Nanobody mutants against a Burkholderiaceae excisionase family DNA-binding protein

The starting design was a nanobody (VHH) set against a largely helical surface of an excisionase family DNA-binding protein from Burkholderiaceae. All structures and effects on binding were computed, and none was tested experimentally.

Target sequence, possibly a single domain: MMTKEHVQRSTDEIISTSEAAKLLFVSHPHVLKLIEEGKLPLHHVTGQNRFLRRVDVLDYKAKKKVEAGAFFRTQTEDLNPPDL

Starting design: QVQLVESGGGLVQAGGSLRLSCAASGSTISDYVVGWYRQAPGKQRDFLAVILLKGTAYYADSVKGRFTISRDNAKNTAYLQMNSLKVEDTAVYYCAAEQLDYGNYDYWGQGTQVTVSS

Numbering runs sequentially along each chain, without an antibody scheme. The binder's CDR2 lay along the target helix from V55 to V66, while binder V33, Y37, V50 and A96 packed against target F71 or F72. Binder D31 and D101 formed salt bridges with target R54, binder K54 with target D56, and binder E98 with target K65. Every mutation was made in the binder, on the running best, which began as this design.

1. With N104D and Y105D swapped in, predicted binding ended up like that of the running best. In CDR3, residue 104 only grazed target K61 and K65 before and after, and residue 105 had no lasting contact. Neither new carboxylate formed a salt bridge.

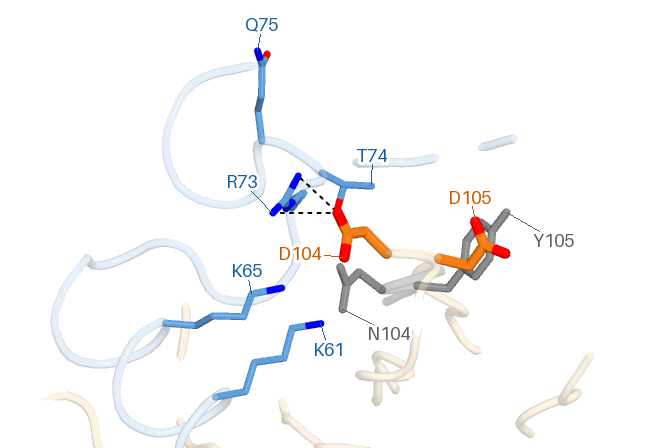
N104D and Y105D near target K61, K65 and Q75, with old side chains gray, new ones orange and target residues blue. In every panel, a dashed line is a polar contact in that particular model; some don't hold up in repeat predictions, and the text doesn't count them.

2. Carrying V50Y, the binder was predicted to bind as before. The CDR2 valine had packed on target F71, and tyrosine added target F72 and a hydrogen bond to the F71 backbone. However, the pose shifted and binder L100 lost its packing on target K61, perhaps offsetting the gain.

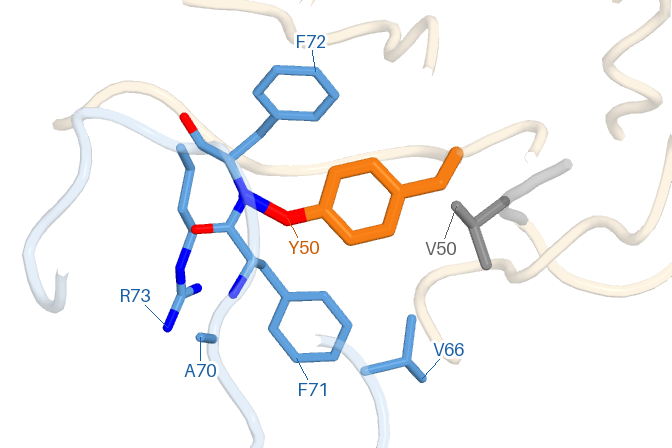
V50Y with target V66, F71 and F72.

3. Predicted binding by the Y102S mutant resembled that of the running best. The CDR3 tyrosine had rested on target L23, whereas serine made no lasting contact, so the ring apparently contributed little.

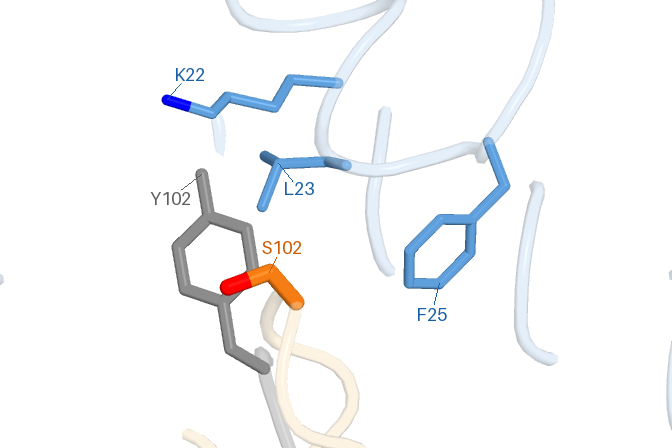
Y102S with target K22, L23 and F25.

4. Swapping in Y105N left predicted binding about level. Neither side chain held a steady contact with the target. Binder L100 again lost its packing on target K61, at no evident cost.

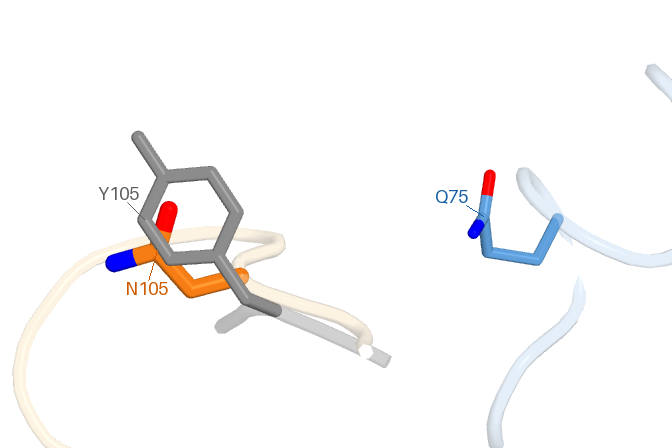
Y105N with target Q75.

5. With D101E, the binder was expected to bind much as before. The longer CDR3 acid kept the salt bridge to target R54, added one to target R9 and packed on target L23. These extra contacts brought no clear benefit.

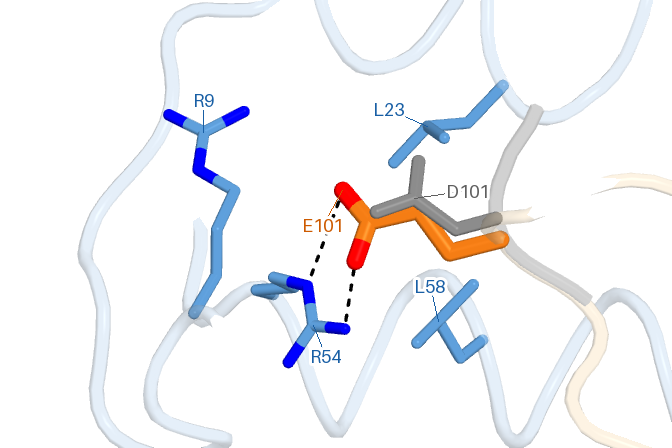
D101E with target R9, L23 and R54.

6. Predicted binding by the L52G, D101Y mutant fell far behind the running best. Binder L52, in CDR2, had packed on target A62 and K63, and D101 had paired with target R54. The mutant could not be placed reliably, and either the missing leucine or the missing charge could have been responsible.

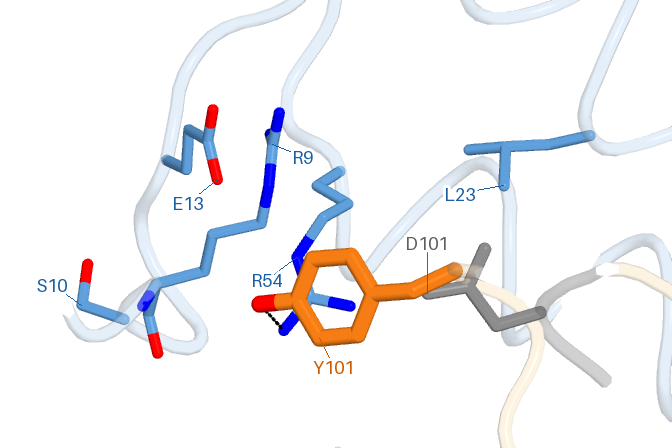
D101Y with target R9, L23 and R54.

7. Swapping in L53F and Y58L, both in CDR2, left modeled binding about the same. Phenylalanine kept the leucine's packing on target V55 and L58 and its backbone hydrogen bond to target D59, and also packed on D59. The new binder L58 kept target V66 and added target K63. The pose shifted, suggesting a tolerated rearrangement with no net gain.

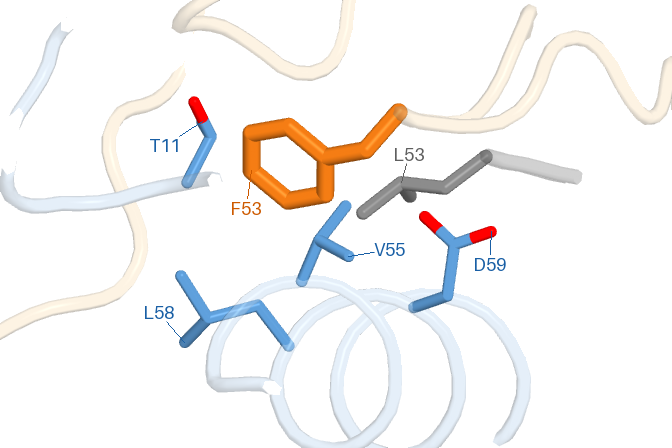
L53F with target V55, L58 and D59.

8. Given S30G, the binder was predicted to bind as before. Serine and glycine alike only brushed target T11 from CDR1. The pose moved, bringing binder K54 near the like-charged target R53, without an apparent penalty.

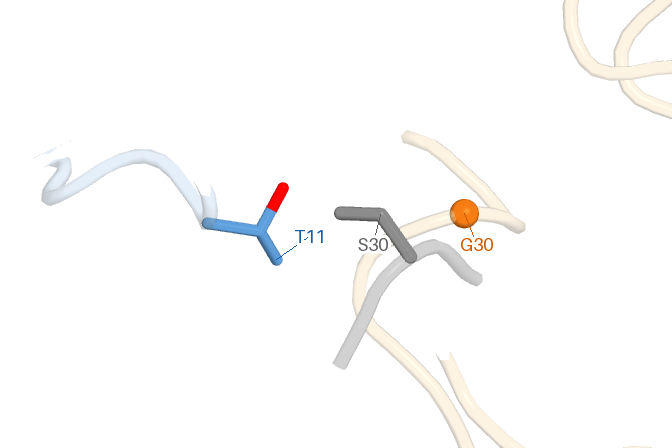
S30G with target T11.

9. Predicted binding by the D31E, L100M mutant surpassed the running best, which it replaced. In CDR1, residue 31 traded its salt bridge with target R54 for packing on target T11. In CDR3, methionine kept the leucine's packing on target K61 and A62 and its backbone hydrogen bond to K61, and also reached target L58. Binder D101 gained a backbone hydrogen bond to target K61. Flexible methionine may have fitted the helix better, but neither mutation was tried alone.

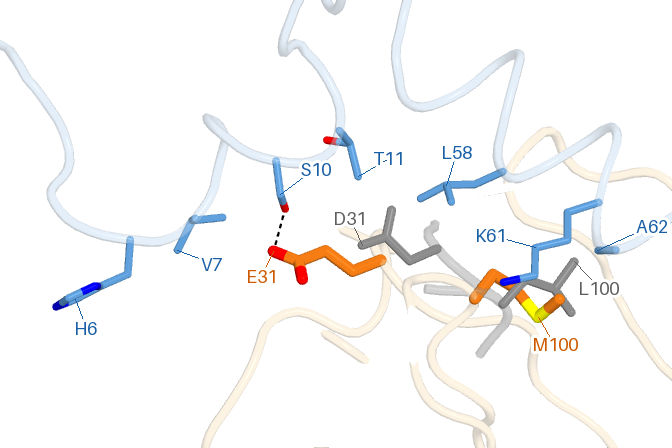
D31E and L100M with target T11, L58, K61 and A62.

10. With S30Q and L53G swapped in, the binder ended up far weaker in the prediction and had no dependable pose. Binder S30 had hardly touched the target, whereas L53 had covered target V55 and L58. Losing that hydrophobic side chain seemed the likelier cause.

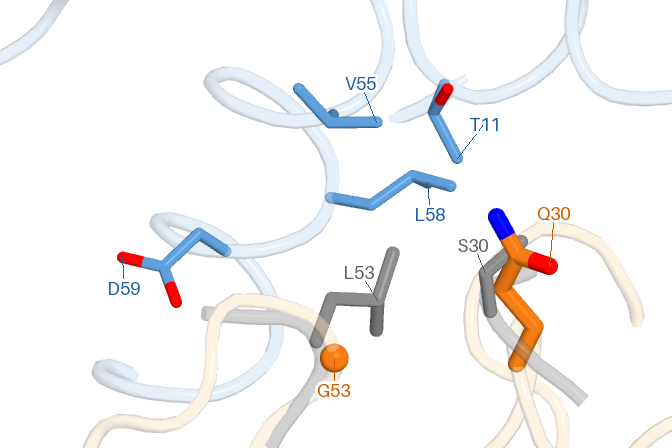
S30Q and L53G with target T11, V55, L58 and D59.

11. Carrying L52N and Y59K, the binder was predicted to bind far less readily. No reliable pose emerged. Binder Y59 had made no lasting contact, so suspicion fell on position 52, where a polar amide would poorly replace leucine against target A62 and the aliphatic stem of target K63.

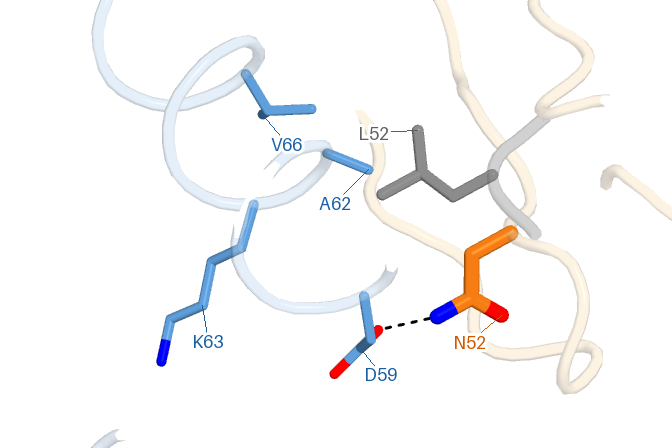
L52N with target D59, A62, K63 and V66.

12. Modeled binding by the T28A, Y102P mutant resembled that of the running best. Residue 28, in CDR1, stayed out of contact. In the running best, Y102 had hydrogen-bonded to target E19 and packed on target K22 and L23. Proline kept only L23, again suggesting that the tyrosine was dispensable.

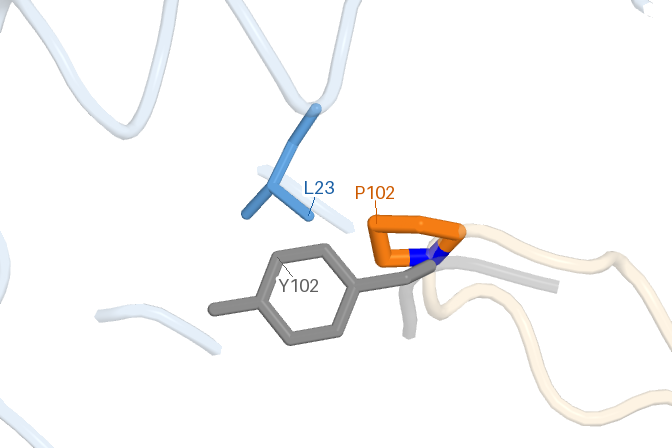
Y102P with target L23, showing the old binder laid onto the new pose.

13. Swapping in Y105E left predicted binding about unchanged. Like aspartate and asparagine before it, glutamate found no steady partner on the target, consistent with a position outside the interface.

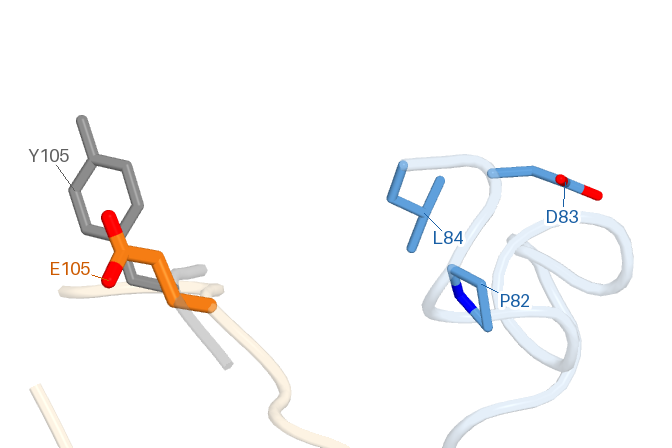
Y105E with target P82, D83 and L84.

14. With G103N and D106L, both in CDR3, the binder was predicted to bind more readily and became the running best. Residue 103 had no lasting contact in either form. Binder D106 had only skimmed target N80, whereas leucine packed on target F72. Placing a hydrophobic side chain against that ring plausibly helped, though an effect of N103 on the loop could not be excluded.

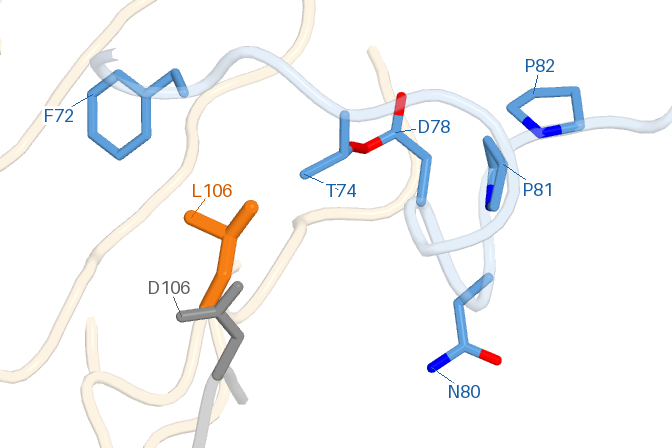
D106L with target F72, D78 and N80.

15. Predicted binding by the I29L, K54R mutant trailed the running best. Residue 29, in CDR1, remained out of contact. Arginine kept the lysine's salt bridge to target D56 and its contacts with target D59, added packing on target V55, and stayed near the positive target R53. These contacts did not explain the decline.

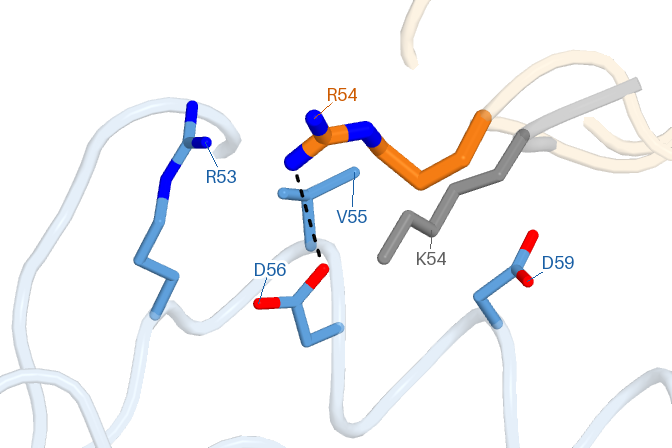
K54R with target R53, V55, D56 and D59.

16. With K54R and Y102N swapped in, the binder ended up weaker in the prediction. The pose shifted, arginine repeated its contacts, and asparagine only brushed target K22, L23 and F25 where tyrosine had packed on the first two. Since Y102 had been replaceable earlier, K54R was the common suspect, perhaps because its bulkier charged group sat poorly beside target R53.

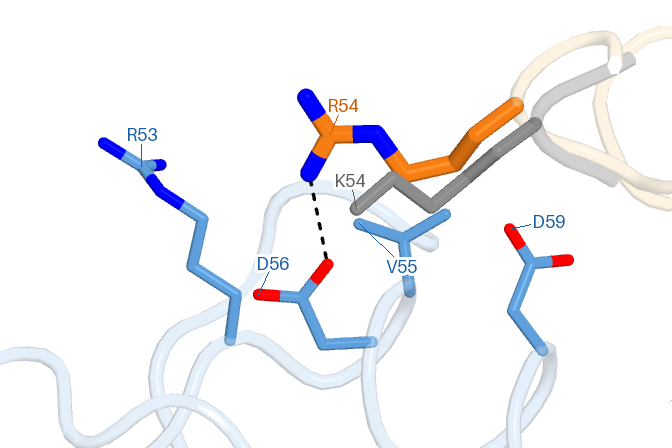
K54R with target R53, V55, D56 and D59.

17. Carrying L53Y alone, the binder was predicted to bind more readily and became the running best. Tyrosine kept the packing on target V55 and L58 and the backbone hydrogen bond to target D59, and added packing on D59. As the pose shifted, binder K54 moved away from target R53, framework F47 met target F71, and binder M100 exchanged target L58 for target K65. This reseating may have mattered more than the ring's own contacts, since phenylalanine had made the same ones without a gain, albeit alongside Y58L in an earlier background.

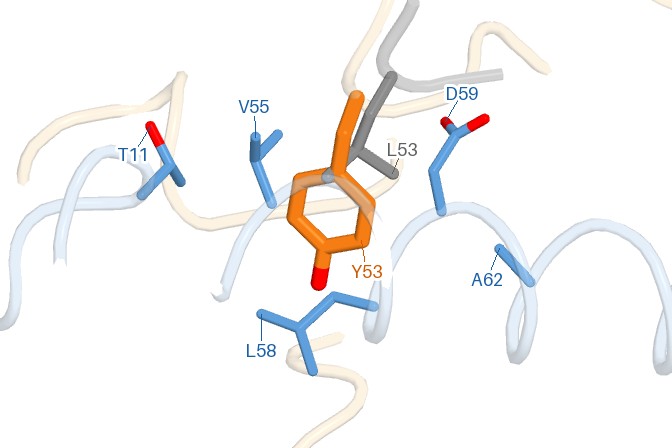
L53Y with target V55, L58, D59 and A62.

18. Predicted binding by the L52P, Y102F mutant trailed the running best by a wide margin. Proline touched target D59 in place of A62 and K63, and phenylalanine lost the tyrosine's packing on target K22 and L23. The pose shifted, breaking a salt bridge that binder E31 had by then formed with target R54. Proline was the likelier cause, as every mutant lacking binder L52 had fared very poorly.

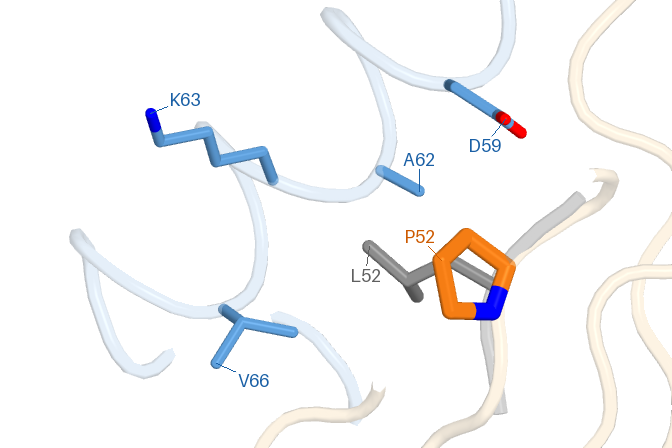
L52P with target D59, A62, K63 and V66.

19. Swapping in E98R and Y102R produced a weaker predicted binder. In CDR3, E98 had paired with target K65, and arginine put a like charge there instead, although it packed on target F71 and hydrogen-bonded to the backbones of target F71 and R73. Binder R102 lost contact, and the shifted pose again broke the bridge from binder E31 to target R54. Charge repulsion probably contributed, though the two mutations were not separated.

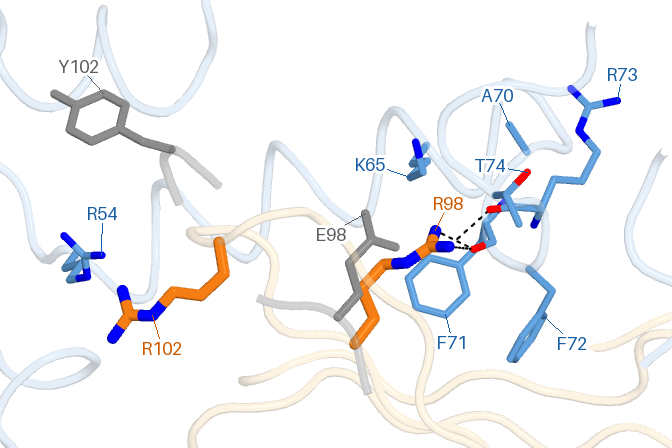
E98R and Y102R with target R54, K65, F71 and R73.

The best design overall was mutant 17, carrying D31E, L53Y, L100M, G103N and D106L. It was predicted to bind far better than the start, with moderate confidence in the interface. Binder L106 was no longer among its steady contacts.

Final design: QVQLVESGGGLVQAGGSLRLSCAASGSTISEYVVGWYRQAPGKQRDFLAVILYKGTAYYADSVKGRFTISRDNAKNTAYLQMNSLKVEDTAVYYCAAEQMDYNNYLYWGQGTQVTVSS

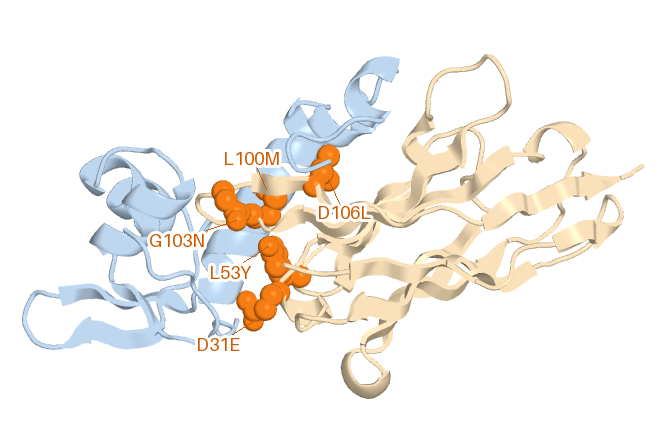
The final complex, with the target pale blue, the binder pale orange and side chains that differ from the start as orange spheres.

The predictions favored hydrophobic cover along the target's V55 to V66 helix: binder leucine at 52 against target A62 and K63, tyrosine at 53 over target V55, L58 and D59, and methionine at 100 against target K61, A62 and K65. Binder V33, F47 and V50 covered target F71, with F47 also on F72. Around this core, the favored design matched charges, with acids at binder 31 and 101 for target R54, glutamate at 98 for target K65, and lysine at 54 for target D56. Binder positions 102, 104 and 105 tolerated substitution without gaining from it. The changes to avoid, each inferred from double mutants, were glycine, asparagine or proline at binder 52, glycine at 53, arginine at 54 or 98, and possibly loss of the acid at 101.